Target, a ribosomal protein bS18 alanine N-acetyltransferase from unclassified Gammaproteobacteria: MRFIDLPFVMKNEKAAYSHPWSEGNFRTSLKANDSCQLLQLDGVTVGHGILSAGAGEAHVLNLCVHPDYQGQGLGKALLEHLIGEAKHRRARSLFLEVRASNHVAAALYAGLGFNEIGRRPGYYPLDGRRREDALVMGKELF

Starting binder, a nanobody (VHH), numbered sequentially like the target: QVQLQESGGGLVQAGGSLRLSCAASGNTNIFFNAGWYRQAPGKEREFVAAIFFTGLTKYADSVKGRFTISRDNAKNTVYLQMNSLKPEDTAVYYCASNFGLYWGQGTQVTVSS

The predicted pose of the binder on its target:
């Protein structure tokens, strides 16, 4: 991912999430030397992933596949790539957060060897005053 | 509705110290992953420091060894201890939960020569 890719990244992010990252958040990750990966299908950017790594651990900060391209195994392929990036950066553990209502994503993560290790009540916004829990999941990378 | 509020900013001489605080409203435990960011006039917002739920900390190269992020879960508060301040540290400092899921309003830090 480069700065010139951000218009396409933002289009996909806004389509996929009710509370999307800002362009500023992606710019910050690029400057912080996070692993910022594009998912491309036939030269079209249809998703992205952001990984932060250090001190033997890594965190998936953002993972997106455009809604029109979901259900085709692309999310799995993107996450498998990020697992490889975490290993390349010598992480022994990989962590992520997901909305408790996102059963599809949670099932994907469990299928790739992530286990639920915690829950944060009311962490994510829903609408106005309502909140949703985060599931915290972890995977060991031996 | 979660609100983050920064405090502890101000005017300080170069070489001085400040400690920023960021408190979350209500009974919400939102500092699971927390960070500090800053924006100088005419520049983009930049990363300063993060603390992950594991206790791992990460710093921008420009602040390593001078700034320390910490978290007090009992007080639902995140801190940024800033030592050996330089004029280039002058900016509005923002706290954020989970890499920008929630943002504070910012506190001004001005470092004079």
């Amino acid at each position: 991912m480069r700065f010139i890719d951000l218009p396409f990244v933002m289009k996909n992010e806004k389509a996929a999430y009710s509370h999307p990252w800002s362009e500023g958040n992606f710019r910050t990750s690029l400057k912080a030397n996070d692993s910022c990966q594009l998912l491309q299908l036939d030269g079209v950017t249809v998703g992205h992933g952001i990984l932060s790594a250090g001190a033997g651990e890594a965190h998936v900060l953002n993972l997106c596949v455009h809604p029109d391209y979901q259900g085709q195994g692309l999310g799995k392929a993107l996450l498998e790539h990020l697992i490889g990036e975490a290993k390349h950066r010598r992480a022994r553990s990989l962590f992520l957060e997901v909305r408790a209502s996102n059963h599809v994503a949670a099932a994907l993560y469990a299928g790739l060897g992530f286990n639920e290790i915690g829950r944060r009540p009311g962490y994510y916004p829903l609408d106005g005053r309502r909140r949703e829990d985060a599931l915290v999941m972890g995977k060991e990378l031996f | 509705q979660v609100q983050l509020q920064e405090s502890g900013g101000g005017l300080v001489q170069a070489g001085g110290s400040l400690r920023l605080s960021c408190a979350a409203s209500g009974n919400t435990n939102i500092f699971f992953n927390a960070g500090w960011y800053r924006q100088a006039p005419g520049k983009e917002r930049e990363f300063v420091a993060a603390i992950f739920f594991t206790g791992l900390t990460k710093y921008a190269d420009s602040v390593k060894g001078r700034f320390t992020i910490s978290r007090d879960n009992a007080k639902n508060t995140v801190y940024l201890q800033m030592n050996s301040l330089k004029p280039e540290d002058t900016a509005v400092y923002y706290c954020a939960s989970n890499f920008g899921l929630y943002w504070g309003q910012g506190t001004q830090v001005t470092v004079s020569s």

The site on the target spans a helical stretch from Asn25 to Ala32, strands carrying Glu57, His59, Leu61, Phe95 and Glu97, and the segment from Arg120 to Pro125, with Arg131 nearby. Below, edited residues belong to the binder and the residues they touch belong to the target. All structures and binding effects are computed estimates, and none has been tested experimentally.

## Candidate 1

In CDR2, Leu56 rests on Gly54 and Glu57, while Lys58 forms a salt bridge with Asp34 and a hydrogen bond with Ser52. In CDR3, Leu101 lies against Tyr123, Tyr124 and Pro125. What does L56I/K58L/L101P do?

Result: It is expected to reduce affinity sharply, and no reliable binding mode emerges. Leucine cannot replace lysine's polar bonds, but any of the three edits could be responsible.

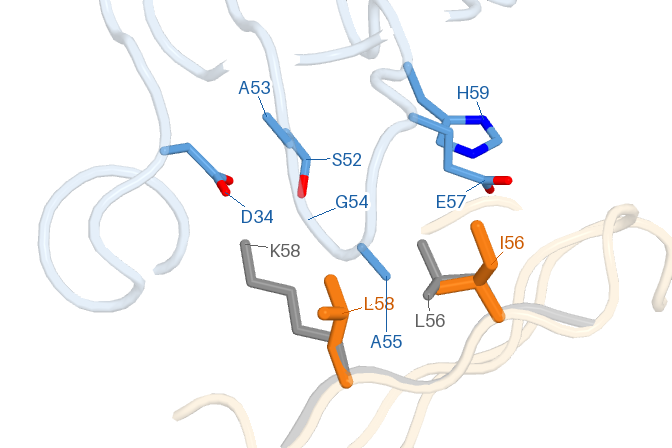
K58L and L56I, overlaid on the earlier pose near the target's Asp34, Ser52 and Glu57, with old side chains gray, new ones orange and target residues blue. These views use one predicted model apiece and draw its polar contacts as dashes; the discussion ignores those that don't recur across predictions.

## Candidate 2

Asn33 in CDR1 hydrogen-bonds to Glu97. How does N33T fare?

Result: The predicted effect is strongly negative, leaving the complex poorly defined. Threonine is also polar, but its shorter, branched side chain may not reach the same partner.

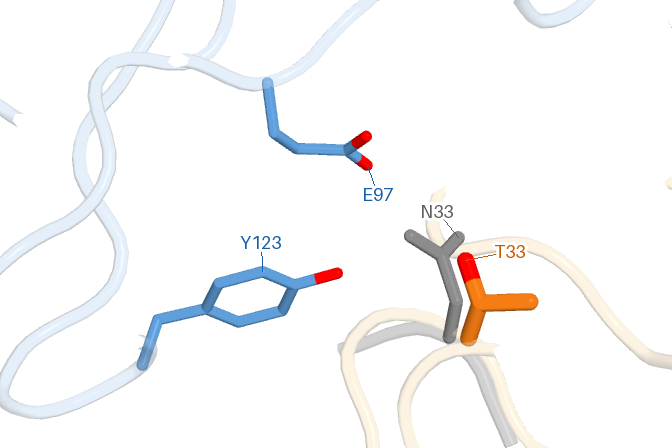
N33T beside the target's Glu97 and Tyr123.

## Candidate 3

Ile30 in CDR1 has no consistent contact with the target. What follows from I30L?

Result: Computed binding goes down steeply, and the nanobody's placement becomes uncertain. The contacts do not explain this.

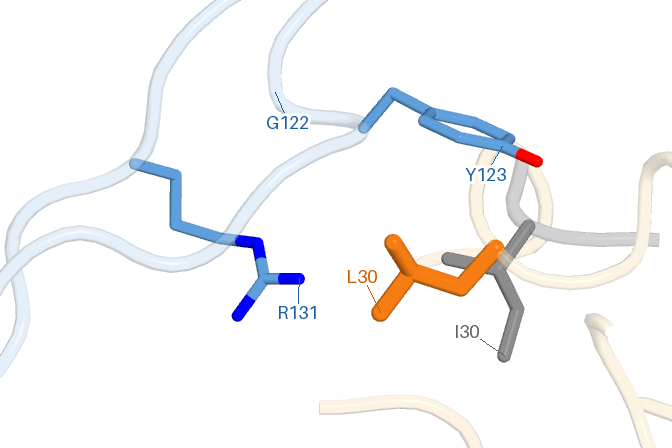
I30L with the target's Gly122, Tyr123 and Arg131.

## Candidate 4

Leu56 lies on Gly54 and Glu57. What happens with L56W?

Result: It is expected to enhance affinity greatly, and becomes the best design so far. Trp56 covers the target from Ser52 to Ala55, along with Glu57 and His59. Glycine and alanine leave backbone exposed, which probably suits a broad, flat ring. The binder's Arg45 also gains a hydrogen bond to Asn25.

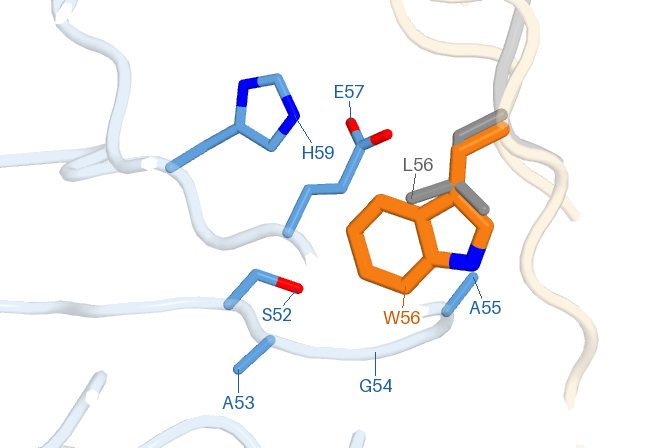
L56W against the target's Ser52 to Ala55, Glu57 and His59.

## Candidate 5

In the design carrying Trp56, Thr28 of CDR1 hydrogen-bonds to Arg131. How does T28I compare?

Result: It is predicted to be tolerated, with no clear gain, and is not kept. Ile28 lies against Arg131, so nonpolar contact may compensate for the lost bond.

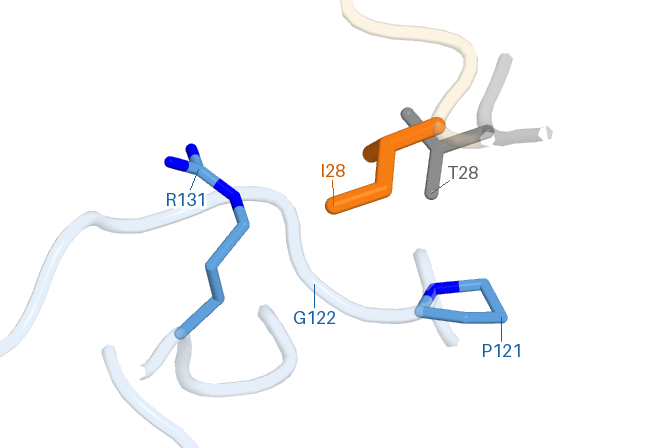
T28I near the target's Pro121, Gly122 and Arg131.

## Candidate 6

Phe52 in CDR2 sits against His59. What is the effect of F52L?

Result: The edit is predicted to be highly damaging, and the model finds no dependable pose. Leucine keeps the hydrophobic character, which suggests that the ring's size or flatness matters beside the histidine.

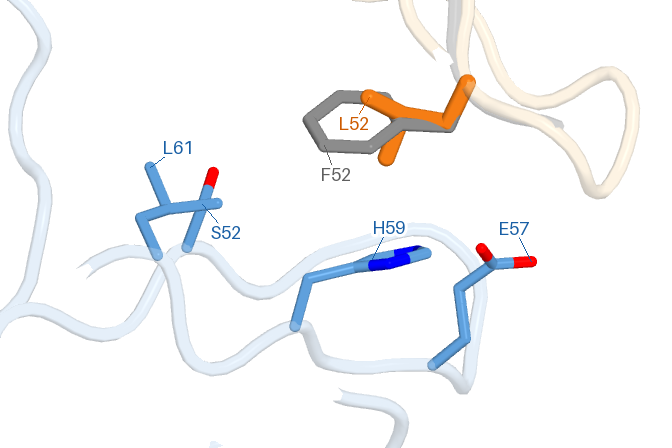
F52L, overlaid on the earlier pose, with the target's Ser52, Glu57, His59 and Leu61.

## Candidate 7

Leu101 contacts Tyr123, Tyr124 and Pro125. What does L101E change?

Result: Computed binding goes down. Glu101 only grazes those residues, and the binder's Tyr102 loses its hydrogen bonds to the backbone of Gly122 and Tyr123. A carboxylate is probably a poor match for this patch of rings.

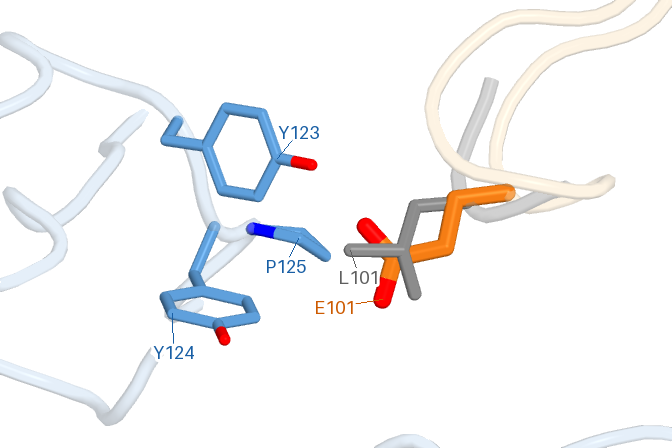
L101E beside the target's Tyr123, Tyr124 and Pro125.

## Candidate 8

Ile30 now brushes Arg131, and Phe32 in CDR1 contacts Glu97, Arg120, Tyr123 and Val136. Tyr102 in CDR3 leans on Arg131 and hydrogen-bonds to the backbone of Gly122 and Tyr123. How does I30V/F32L/Y102I fare?

Result: The predicted effect is negative. Leu32 keeps the same partners and Val30 remains marginal, while Ile102 loses the hydrogen bonds and scarcely reaches Arg131. Losing the tyrosine is a plausible cause, though it is not tested alone.

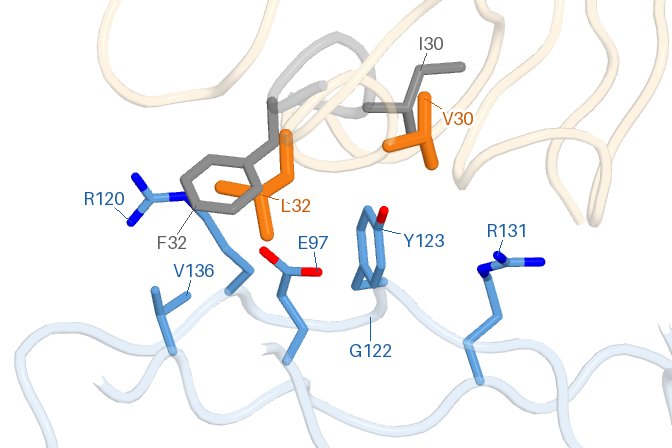
F32L and I30V among the target's Glu97, Arg120, Tyr123, Arg131 and Val136.

## Candidate 9

Gly100 in CDR3 makes only glancing contact with Asn25. What comes of G100N?

Result: The edit is predicted to be advantageous and joins Trp56 in the best design so far. Asn100 settles against Trp21 and Asn25, and the backbone of the binder's Phe99 gains a hydrogen bond to Trp21. A small polar side chain seems to fill space that glycine leaves empty.

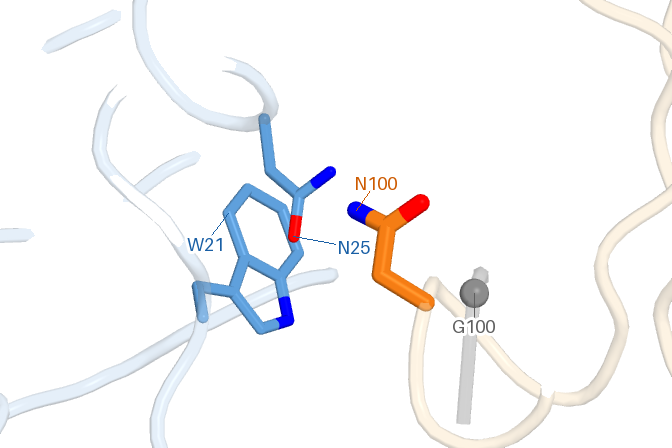
G100N with the target's Trp21 and Asn25.

## Candidate 10

Phe99 rests its ring on Leu61 and bonds to Trp21 through its backbone. What does F99D do?

Result: It is expected to reduce affinity. Asp99 keeps the backbone bond and adds a hydrogen bond to Tyr123, but gives up Leu61 and brings a negative charge close to Glu97. The binder's Asn100 also loses Trp21. In this setting, lost packing and repulsion may outweigh the new bond.

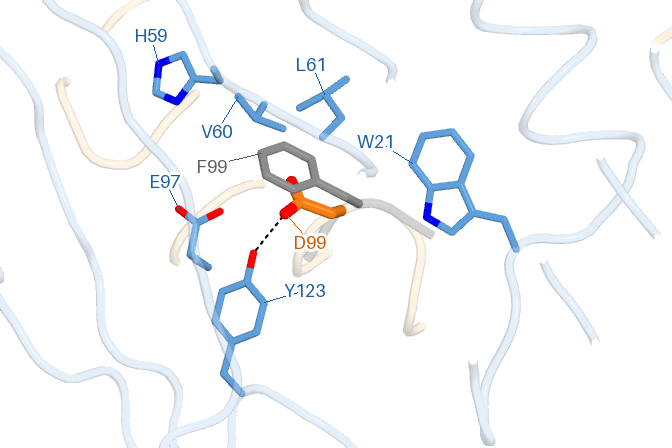
F99D among the target's Trp21, His59, Leu61, Glu97 and Tyr123.

## Candidate 11

In the best design so far, Asn33 hydrogen-bonds to Tyr123. How does N33W compare?

Result: Computed binding falls a long way, with no trustworthy pose. Together with the threonine variant, this suggests that the position needs asparagine's particular size and bonding geometry.

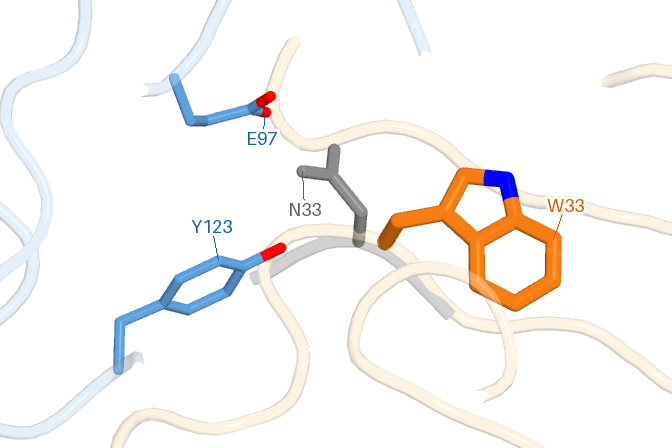
N33W near the target's Glu97 and Tyr123.

## Candidate 12

Lys58 pairs with Asp34 and hydrogen-bonds to Ser52. What is the outcome of K58H?

Result: The predicted effect is severely negative, and the binding mode is unresolved. Histidine is shorter and mostly uncharged at neutral pH, so it probably cannot sustain the salt bridge. The leucine in candidate 1 also lacks that charge.

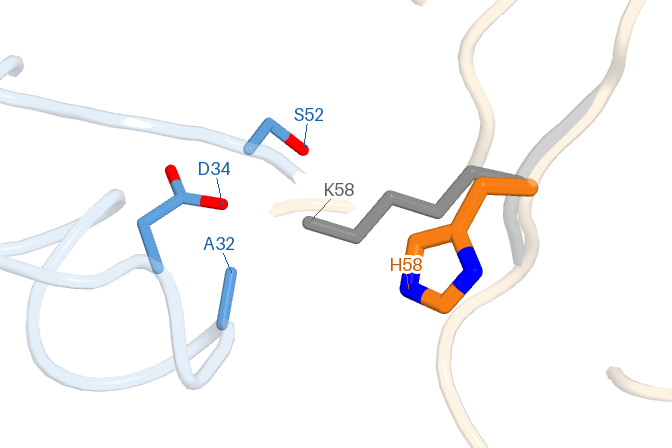
K58H, overlaid on the earlier pose, with the target's Ala32, Asp34 and Ser52.

## Candidate 13

Binder Thr28 now only skims Arg131. Asn98 in CDR3 lies against Tyr123 and hydrogen-bonds to its backbone, while Phe99 contacts Leu61 and Trp21. What happens with T28I/N98V/F99D?

Result: The combination is expected to enhance affinity, and all three edits enter the best design so far. Ile28 contacts Gly122, Tyr123 and Arg131. Val98 takes over Leu61, while Asp99 lies against Tyr123 and hydrogen-bonds to it, still close to Glu97.

Positions 98 and 99 have effectively exchanged partners, so valine may restore the packing that F99D alone removes. N98V is never tested separately, however, and the gain belongs to the set.

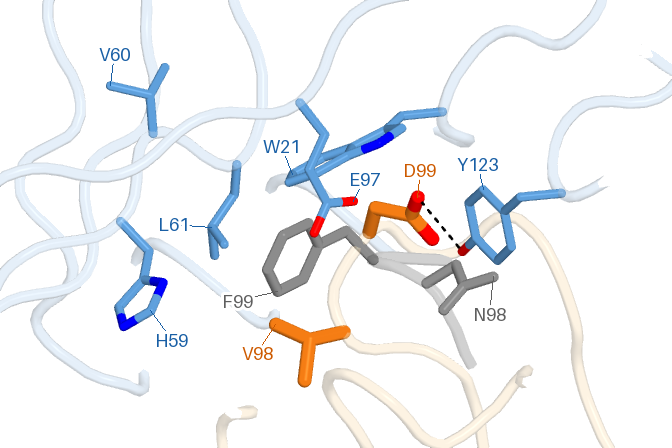
F99D and N98V with the target's Trp21, His59, Leu61, Glu97 and Tyr123.

## Candidate 14

Ile28 contacts Gly122, Tyr123 and Arg131. Trp56 covers Ser52 to Ala55, Glu57 and His59, and Asn100 touches Trp21 and Asn25. How does I28T/W56F/N100G fare?

Result: It is predicted to be very damaging. Thr28 hydrogen-bonds to the Gly122 backbone but loses Arg131, Phe56 misses Ser52 and His59, and Gly100 hardly meets Asn25. Reduced coverage fits the earlier predicted gains at 56 and 100, although each edit's share is unknown.

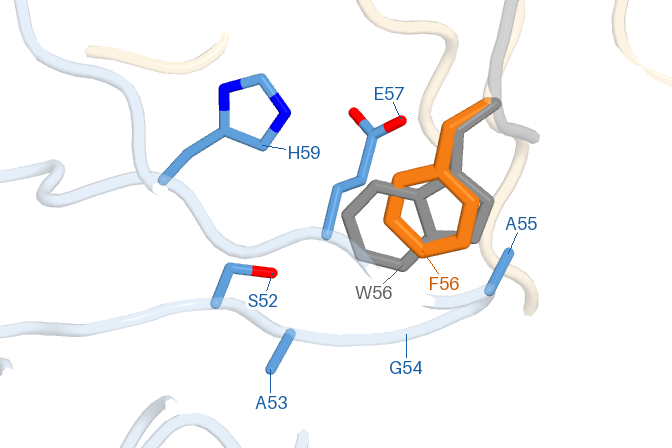
W56F against the target's Ser52 to Ala55, Glu57 and His59.

## Candidate 15

Phe32 contacts Glu97, Arg120 and Val136, and Asn33 hydrogen-bonds to Glu97. Thr54 in CDR2 hydrogen-bonds to Glu57 and touches Phe95. What follows from F32P/N33D/T54P?

Result: Computed binding goes down markedly. Pro32 retains only slight contact with Arg120, and Pro54 keeps its packing but loses the hydrogen bond. Asp33 gains a salt bridge with Arg120 and a hydrogen bond to His59, yet sits near the like-charged Glu97. These liabilities, and possibly loop strain from the prolines, cannot be separated.

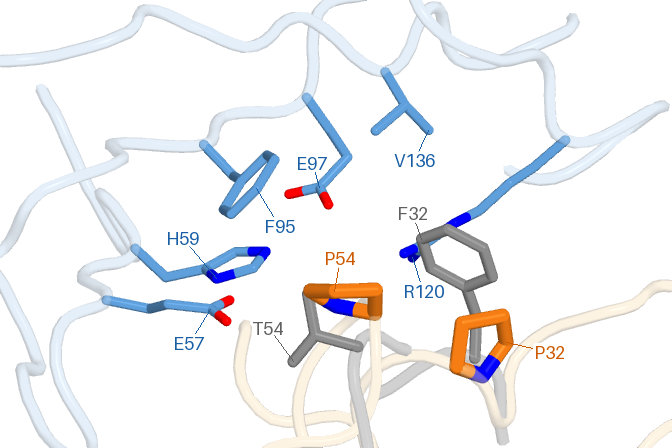
T54P and F32P with the target's Glu57, Phe95, Glu97, Arg120 and Val136.

## Candidate 16

Phe32 sits against Glu97, Arg120 and Val136. What does F32Y do?

Result: The predicted effect is neutral, and phenylalanine stays. Tyr32 keeps Arg120 and Val136 but loses Glu97. The ring appears to do most of the work, with no evident benefit from the hydroxyl.

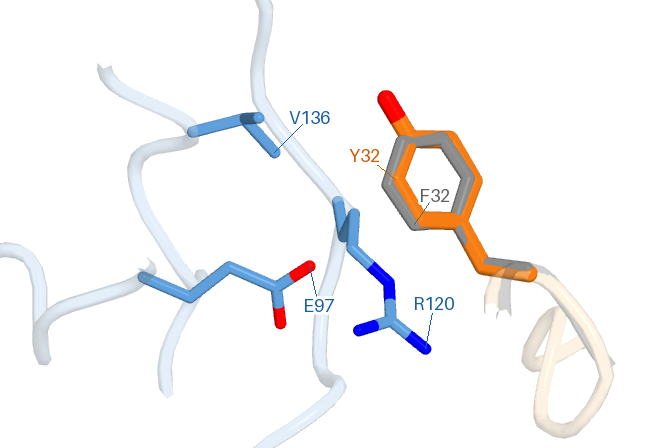
F32Y beside the target's Glu97, Arg120 and Val136.

## Candidate 17

Phe53 in CDR2 contacts His59, Phe95, Ile117 and Val136. How does F53W compare?

Result: Computed binding is about unchanged, so the edit is not adopted. Trp53 loses His59 but keeps the hydrophobic partners, suggesting that this patch accepts either ring.

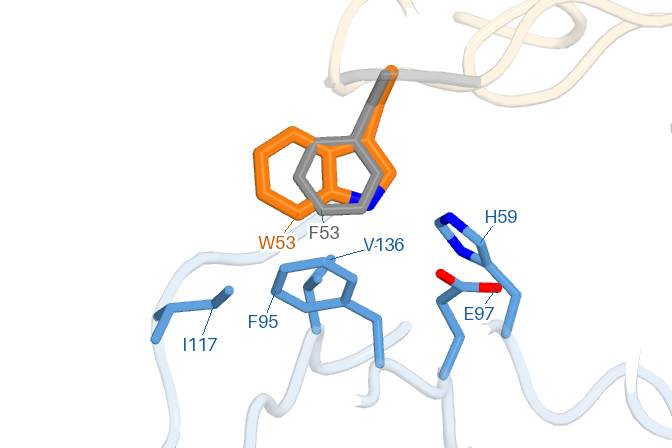
F53W among the target's His59, Phe95, Ile117 and Val136.

## Candidate 18

Phe32 contacts Glu97, Arg120 and Val136, Val98 touches Leu61, and Asp99 hydrogen-bonds to Trp21 and Tyr123. What comes of F32R/V98I/D99P?

Result: It is expected to reduce affinity substantially. Arg32 touches only Arg120. Ile98 leaves Leu61 and bonds to Arg120 through its backbone, Pro99 keeps Tyr123 but loses Trp21, and the binder's Asn100 loses Trp21 and Asn25. CDR3 seems to shift, though no single edit can be blamed.

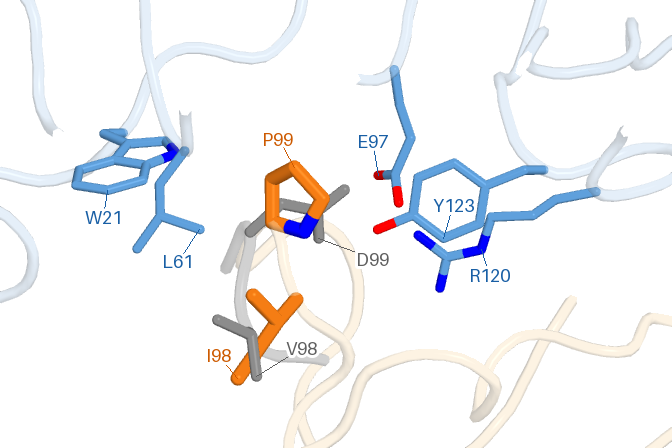
D99P and V98I with the target's Trp21, Leu61, Glu97, Arg120 and Tyr123.

## The design and its target

The best design overall is candidate 13, which carries T28I/L56W/N98V/F99D/G100N. It has a confidently modelled interface and is predicted to bind far better than the start.

Final sequence: QVQLQESGGGLVQAGGSLRLSCAASGNINIFFNAGWYRQAPGKEREFVAAIFFTGWTKYADSVKGRFTISRDNAKNTVYLQMNSLKPEDTAVYYCASVDNLYWGQGTQVTVSS

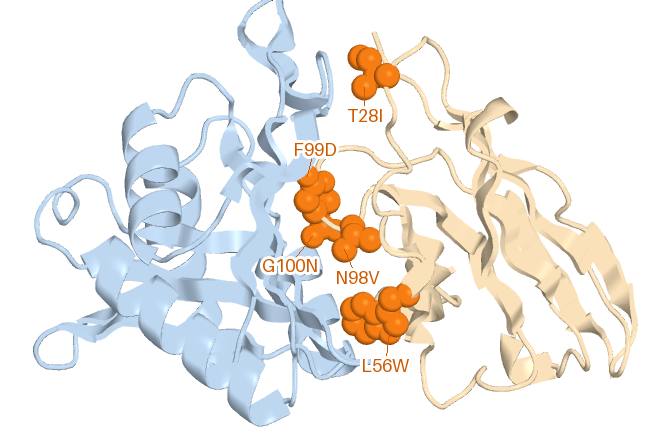
The whole final complex, with the target pale blue, the binder pale orange and side chains that differ from the start as orange spheres.

In CDR2, the predictions favor a broad tryptophan at 56 over the target's Ser52 to Ala55, phenylalanine at 52 against His59, and lysine at 58 for Asp34. The hydrophobic patch around Phe95 accepts phenylalanine or tryptophan at 53.

In CDR1, they favor isoleucine at 30, phenylalanine or tyrosine at 32, and asparagine at 33 near Glu97. In CDR3, they favor asparagine at 100 beside Trp21, nonpolar leucine at 101 against Tyr123 to Pro125, and, less certainly, tyrosine at 102. Asp99 is favored only in company with Val98 and Ile28. The framework's Tyr37, Glu44, Arg45 and Phe47 meet the target's helix, but their importance is untested.

The predictions argue against smaller side chains at 52 and 56, losing the charge at 58, adding an acid at 101, or leaving the target's Leu61 without a nonpolar partner. Even conservative swaps at 30 and 33 carry a large predicted cost.